The target is a DUF6471 domain-containing protein from Gammaproteobacteria.

Target sequence, possibly a single domain: MNPDQNIKNRHSLSPYKLAITRYIRSSLALKGMKYEDLSMALDKKGICMTPENLRSKTHKGMFSADLFAVIVDVLELEDTALQEILKQVKNV

Starting antibody Fv, with each chain numbered sequentially: VH: QVQLVQSGAEVKKPGASVKVSCKASGYTFTSYSIHWVRQAPGQGLEWIGKILVFFELTHFNQKFEDRATLTVDRSTSTVYMELSSLRSEDTAVYYCAKRDPSFLAYWGQGTTVTVSS VL: DIQMTQSPSSLSASVGDRVTITCRTSGNVRKMFAWYQQKPGKAPKLLIYNIDILADAVPSRFSGSGSGTDYTLTISSLQPEDFATYYCQHNWFNDVTFGGGTKVEIK

Every structure and outcome here is a computational prediction, and none comes from an assay.

Light Met32 rests against target Lys31, and light Phe93 against target Met33, Asp37, Ala41 and Val74. For predicted binding, is the variant with light M32R and F93L an upgrade or a downgrade?

A downgrade, so the starting design stays. The variant cannot be placed reliably on the target, leaving its contacts unknown. Arginine may be unwelcome beside a lysine, and leucine may cover less surface than the ring, but the two effects cannot be separated here.

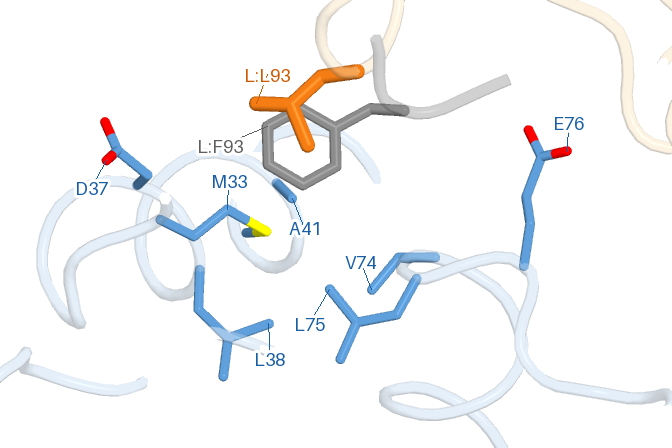
Light F93L near target Met33, Asp37, Ala41 and Val74, with the old side chain gray, the new one orange and target residues blue. The close-ups each come from a single predicted structure, whose polar contacts are dashed; the text follows the consensus of the predictions, so the two can differ.

Heavy Ser102, in CDR-H3, only grazes target Lys31. Does heavy S102G render the binder less effective in the prediction?

No; about equally effective, and it is not kept. Glycine makes no lasting contact, which suggests that the serine side chain contributes little.

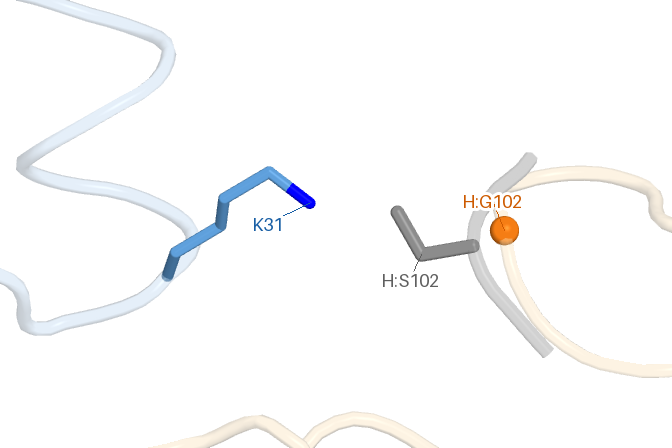
Heavy S102G beside target Lys31.

Heavy Ser31, in CDR-H1, brushes target Glu78, Asp79 and Gln83. In your opinion, does heavy S31T push predicted affinity up or down?

Neither direction, it seems, so serine stays. Threonine brushes the same residues, and its extra methyl group apparently finds little to do.

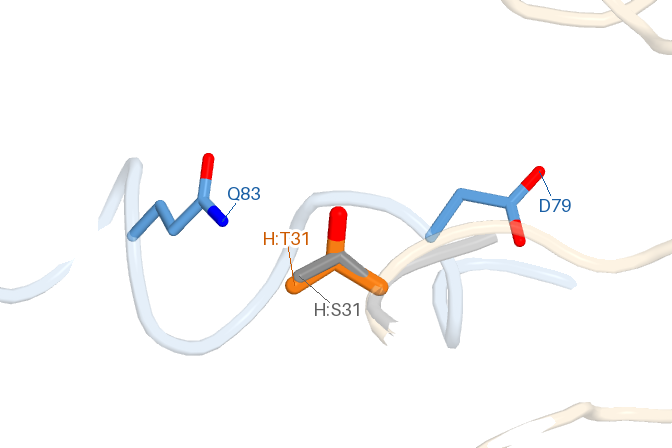
Heavy S31T near target Asp79 and Gln83.

Heavy Leu52, in CDR-H2, lies against target Glu78. Would you rate heavy L52I as positive, negative or null for predicted affinity?

Positive, most likely, and this becomes the best design so far. Isoleucine keeps the contact, while heavy Ser33 gains a hydrogen bond to target Glu78. Branching closer to the backbone may let the glutamate settle more favorably against the heavy chain.

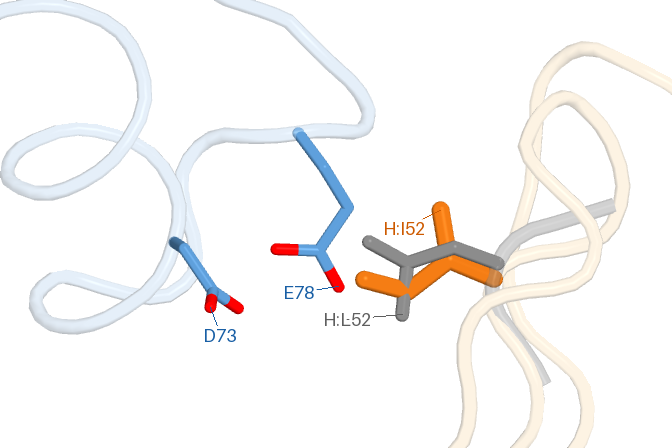
Heavy L52I with target Asp73 and Glu78.

Heavy Ser33 hydrogen-bonds to target Glu78 and, through a backbone bond, to Asp79. Light Lys31 lies against target Lys31 and Gly32, with a backbone-to-backbone hydrogen bond to that lysine. Is the variant with heavy S33H and light K31Y a predicted upgrade or downgrade?

A large downgrade, and both substitutions are dropped. No trustworthy bound arrangement emerges. Histidine may crowd a spot suited to a small hydroxyl, though the tyrosine could share the blame.

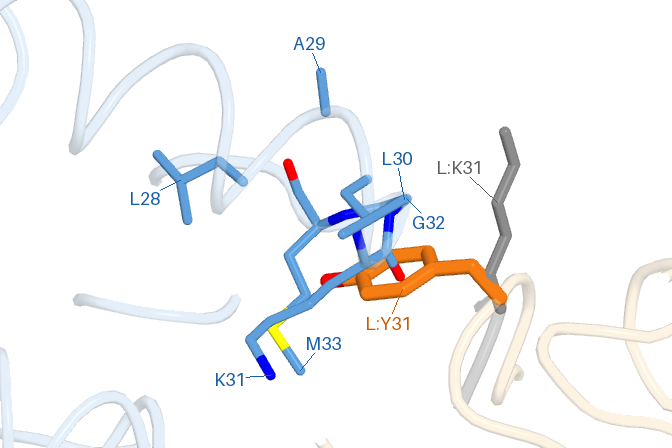
Light K31Y, overlaid on the earlier design's pose, near target residues Leu28 to Met33.

Heavy Lys50, in CDR-H2, forms salt bridges with target Glu76 and Glu78. Is heavy K50S expected to make the binder less effective?

Yes, far less effective, so lysine stays. The variant has no dependable placement on the target. A short, neutral serine probably cannot replace a positive charge that reaches these neighboring glutamates.

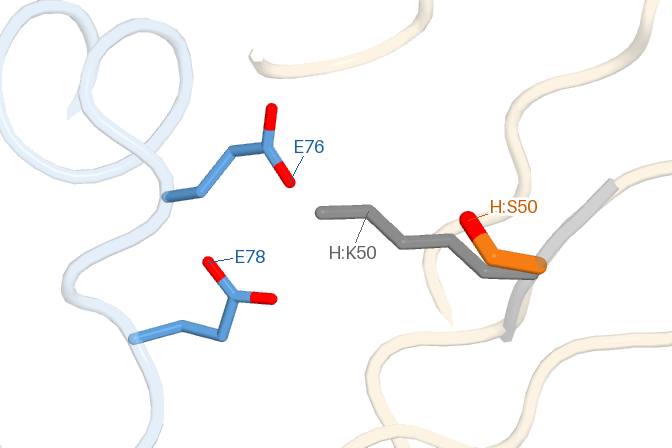
Heavy K50S, overlaid on the earlier design's pose, near target Glu76 and Glu78.

Heavy Tyr32 leans on target Asp79, while heavy Ser102 just reaches target Lys31. Do you think heavy Y32H and S102D together move computed affinity up or down?

Up, and both enter the best design so far. Histidine still leans on Asp79, and aspartate forms a salt bridge with target Lys31. The new charge pair is a plausible reason, but neither substitution is tested alone.

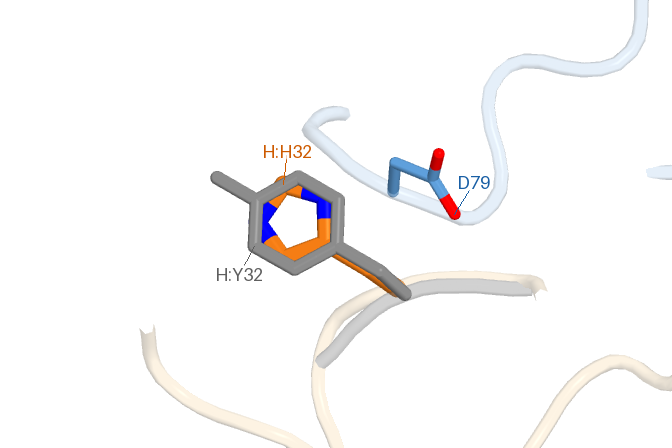
Heavy Y32H beside target Asp79.

Heavy His32 now sits against target Asp79, and light Lys31 still meets target Lys31 and Gly32. How would you rate heavy H32Y with light K31Y for predicted affinity: positive, negative or null?

Negative, most likely, and neither is kept. Each tyrosine retains its predecessor's contacts, including the light chain's backbone hydrogen bond, so the contacts do not explain the decline.

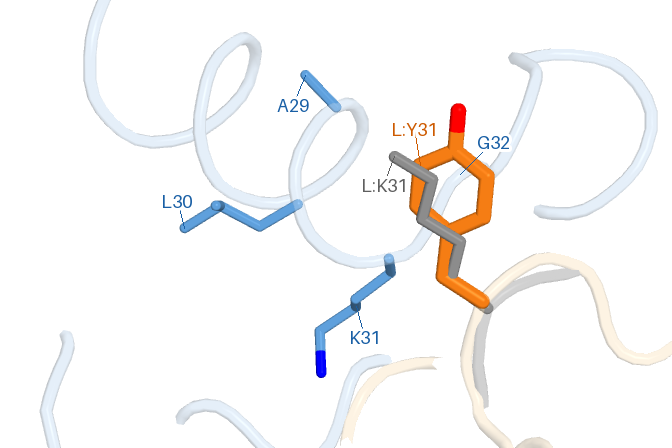
Light K31Y near target Ala29, Leu30, Lys31 and Gly32.

Neither heavy Glu56, in CDR-H2, nor light Val96, in CDR-L3, touches the target consistently. For modelled binding, is the variant with heavy E56D and light V96Y an upgrade or a downgrade?

An upgrade, and both carry forward in the best design so far. Heavy Asp56 still has no stable contact, whereas light Tyr96 lies against target Glu76 and hydrogen-bonds to it. Tyrosine's reach and hydroxyl offer the likelier explanation, although the substitutions arrive together.

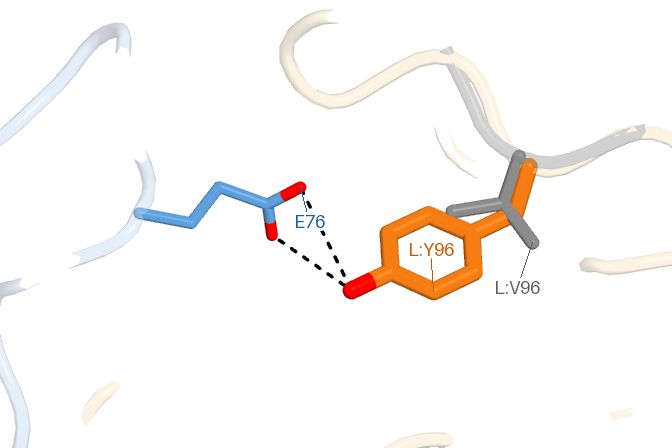
Light V96Y beside target Glu76.

Light Asn94 hydrogen-bonds to the backbone of target Asp73 and has a backbone hydrogen bond to Glu76. Both it and light Tyr96, which also bonds to Glu76, press against that glutamate. Do light N94V and Y96D leave the binder less effective in the model?

Yes, much less effective, and both are discarded. Valine keeps the Glu76 contacts but loses the bond to Asp73. Light Asp96 puts a negative charge near target Glu76, and heavy Arg99 loses its hydrogen bond to that residue's backbone. Repulsion and lost hydrogen bonds probably combine.

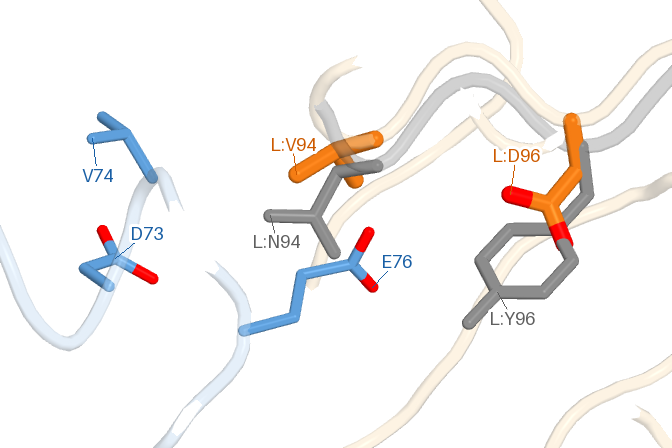
Light N94V and Y96D near target Asp73, Val74 and Glu76.

In the best design so far, heavy His32 only skims target Asp79, and light Asn50, in CDR-L2, skims target Leu30. Would you expect heavy H32R with light N50M to push affinity up or down?

Neither direction, by the prediction, and the pair is set aside. Arginine lies against Asp79 and hydrogen-bonds to its backbone, while methionine remains marginal at Leu30. An added contact need not bring a net gain.

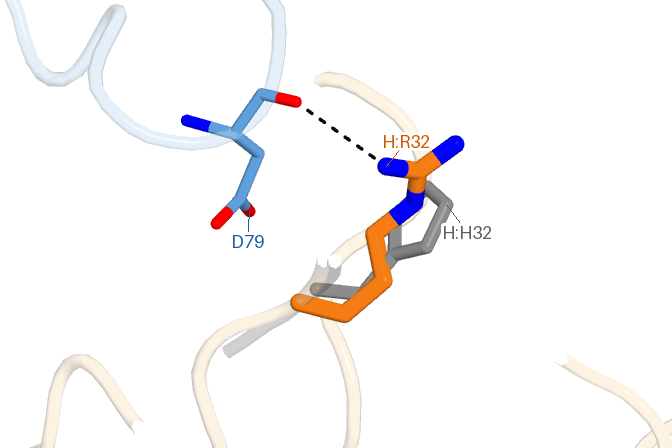
Heavy H32R beside target Asp79.

Heavy Ser31 now lightly touches target Asp79 and Gln83. In this updated setting, does heavy S31T rate as positive, negative or null for computed affinity?

Null, most likely, and serine again stays. Threonine grazes Glu78 as well, but such faint contacts seem to matter little.

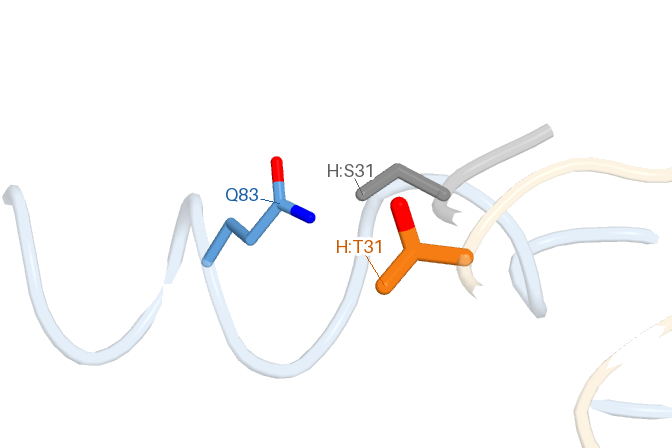
Heavy S31T beside target Gln83.

Light Phe93, in CDR-L3, now spans target Met33, Asp37, Leu38, Ala41, Val74 and Leu75, and light Tyr96 hydrogen-bonds to target Glu76. Is the variant with light F93V and Y96F an upgrade or a downgrade for predicted binding?

A downgrade, so neither is adopted. Valine covers only Ala41 and Val74, though it adds a backbone hydrogen bond to Glu76. Light Phe96 still touches Glu76 but lacks the bonding hydroxyl. Heavy Lys50 also loses its salt bridge to Glu76, and light Met32 its contact with target Met33. Both hydrophobic coverage and the grip on the glutamate appear to suffer.

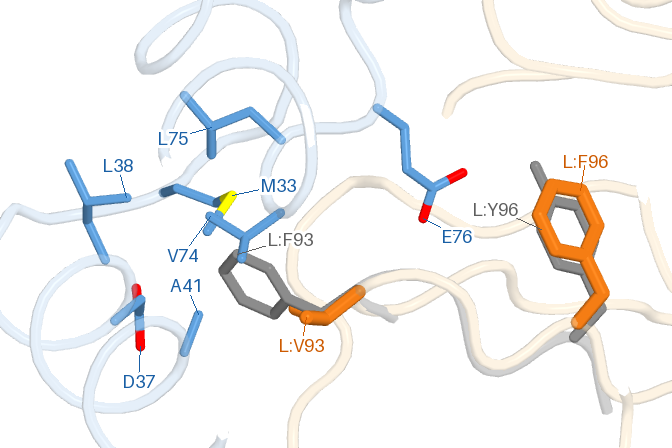
Light F93V and Y96F near target Met33, Asp37, Leu38, Ala41, Val74, Leu75 and Glu76.

Light Phe93 still covers that largely hydrophobic patch. Does light F93L on its own make the binder less effective, as modelled?

Yes, less effective, and phenylalanine stays. Leucine holds only target Ala41, and light Met32 loses touch with target Met33. This isolated substitution suggests that hydrophobicity alone is insufficient and that the patch needs the ring's breadth.

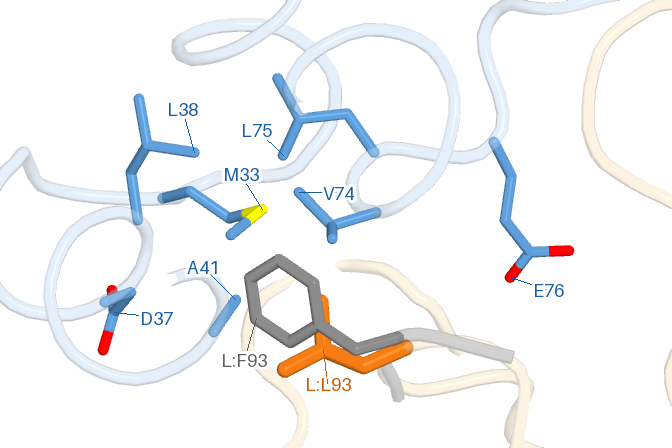
Light F93L near target Met33, Asp37, Leu38, Ala41, Val74 and Leu75.

Heavy Lys50 continues to bridge target Glu76 and Glu78. What is your view: does heavy K50N send predicted affinity up or down?

Far down, and lysine is retained. Asparagine scarcely reaches Glu76, the salt bridges disappear, and light Asn94 loses its bond to the backbone of target Asp73. As with serine, polarity seems a poor substitute for length and positive charge.

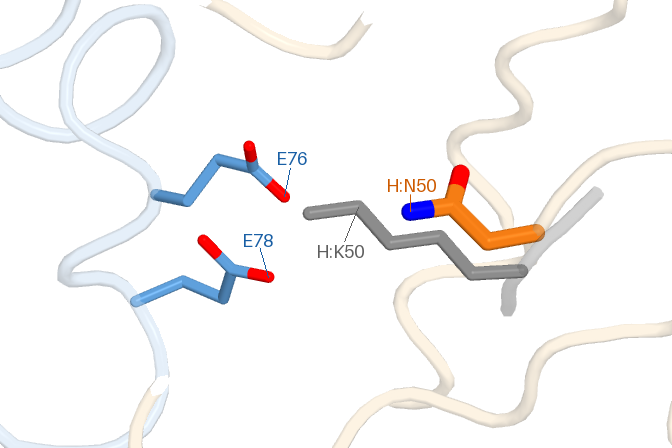
Heavy K50N near target Glu76 and Glu78.

Heavy Asp102 forms a salt bridge with target Lys31, and light Asn94 hydrogen-bonds with target Asp73 and Glu76. Is heavy D102Q with light N94K positive, negative or null for predicted affinity?

Null, most likely, and the pair is not kept. Glutamine touches target Lys31 without a salt bridge, while light Lys94 forms one with target Asp73 and keeps the backbone bond to Glu76. Light Asn50 gains a hydrogen bond to the backbone of target Leu30, but heavy His59 loses its bond to Asp73 and heavy Arg99 its salt bridge to Glu76. The gains and losses may roughly cancel.

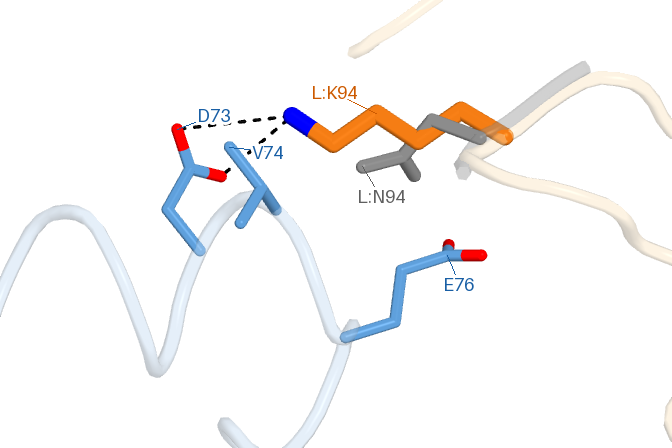
Light N94K near target Asp73, Val74 and Glu76.

Heavy Ser31 brushes target Asp79 and Gln83, while light Tyr96 rests on and bonds to target Glu76. Is the variant with heavy S31F and light Y96V a computed upgrade or downgrade?

A downgrade, and both are dropped. Phenylalanine settles against Gln83, but valine has no consistent target contact. Losing the tyrosine is a plausible cause, in keeping with its other replacements, though each comes with a second substitution.

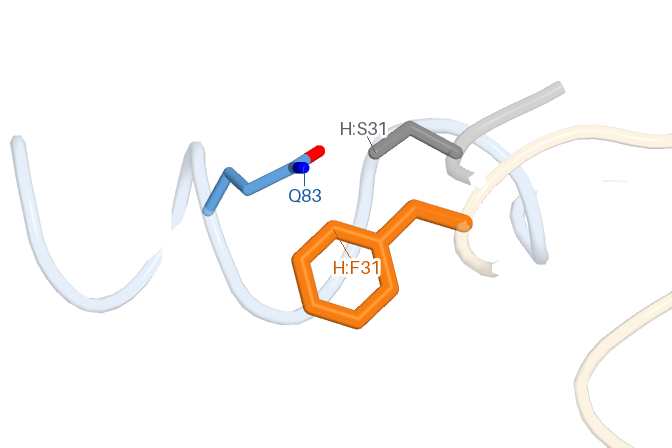
Heavy S31F beside target Gln83.

Heavy His59 hydrogen-bonds to target Asp73. Heavy Arg99, in CDR-H3, forms a salt bridge with target Glu76 and a hydrogen bond to its backbone. Are heavy H59Y and R99D predicted to render the binder less effective?

Yes, far less effective, and neither carries forward. The complex cannot be modelled with confidence. Reversing a charge beside an acidic loop probably causes repulsion, although the bulkier tyrosine may also contribute.

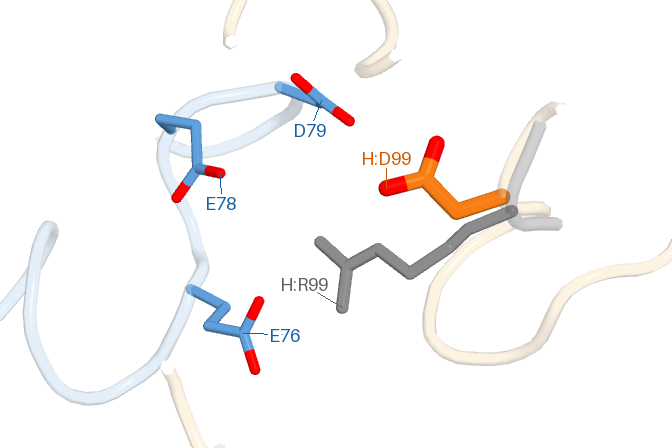
Heavy R99D, overlaid on the earlier design's pose, near target Glu76, Glu78 and Asp79.

The best design overall carries heavy Y32H, L52I, E56D and S102D with light V96Y. It is predicted to bind far better than the starting design, and its interface is modelled with moderate confidence.

Final sequence: VH: QVQLVQSGAEVKKPGASVKVSCKASGYTFTSHSIHWVRQAPGQGLEWIGKIIVFFDLTHFNQKFEDRATLTVDRSTSTVYMELSSLRSEDTAVYYCAKRDPDFLAYWGQGTTVTVSS VL: DIQMTQSPSSLSASVGDRVTITCRTSGNVRKMFAWYQQKPGKAPKLLIYNIDILADAVPSRFSGSGSGTDYTLTISSLQPEDFATYYCQHNWFNDYTFGGGTKVEIK

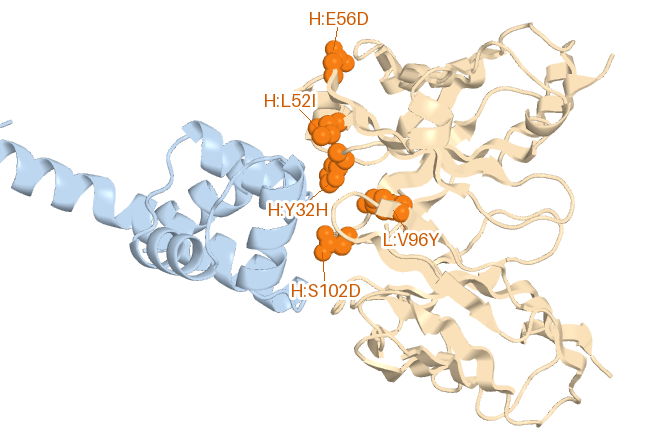
The whole final complex, with the target pale blue, the binder pale orange and side chains that differ from the start as orange spheres.

The predictions favor a binder that surrounds the target's acidic loop of Glu76, Glu78 and Asp79 with positive charges and hydrogen-bond donors. Heavy Lys50 has the clearest support, joined by heavy Arg99, a small hydroxyl at heavy Ser33 and the long reach of light Tyr96. Isoleucine is preferred to leucine at heavy position 52, against target Glu78, while heavy His59 and light Asn94 supply polar partners for target Asp73.

On the neighboring hydrophobic patch, the predictions favor the broad ring of light Phe93, flanked by light Trp92 and Met32. Heavy Asp102 complements target Lys31, though that salt bridge may be replaceable, and light Arg30, never varied, pairs with target Asp37. The predictions argue against short neutral residues at heavy 50, smaller aliphatic ones at light 93 and, from paired substitutions only, acids at heavy 99 or light 96, where they would face target Glu76.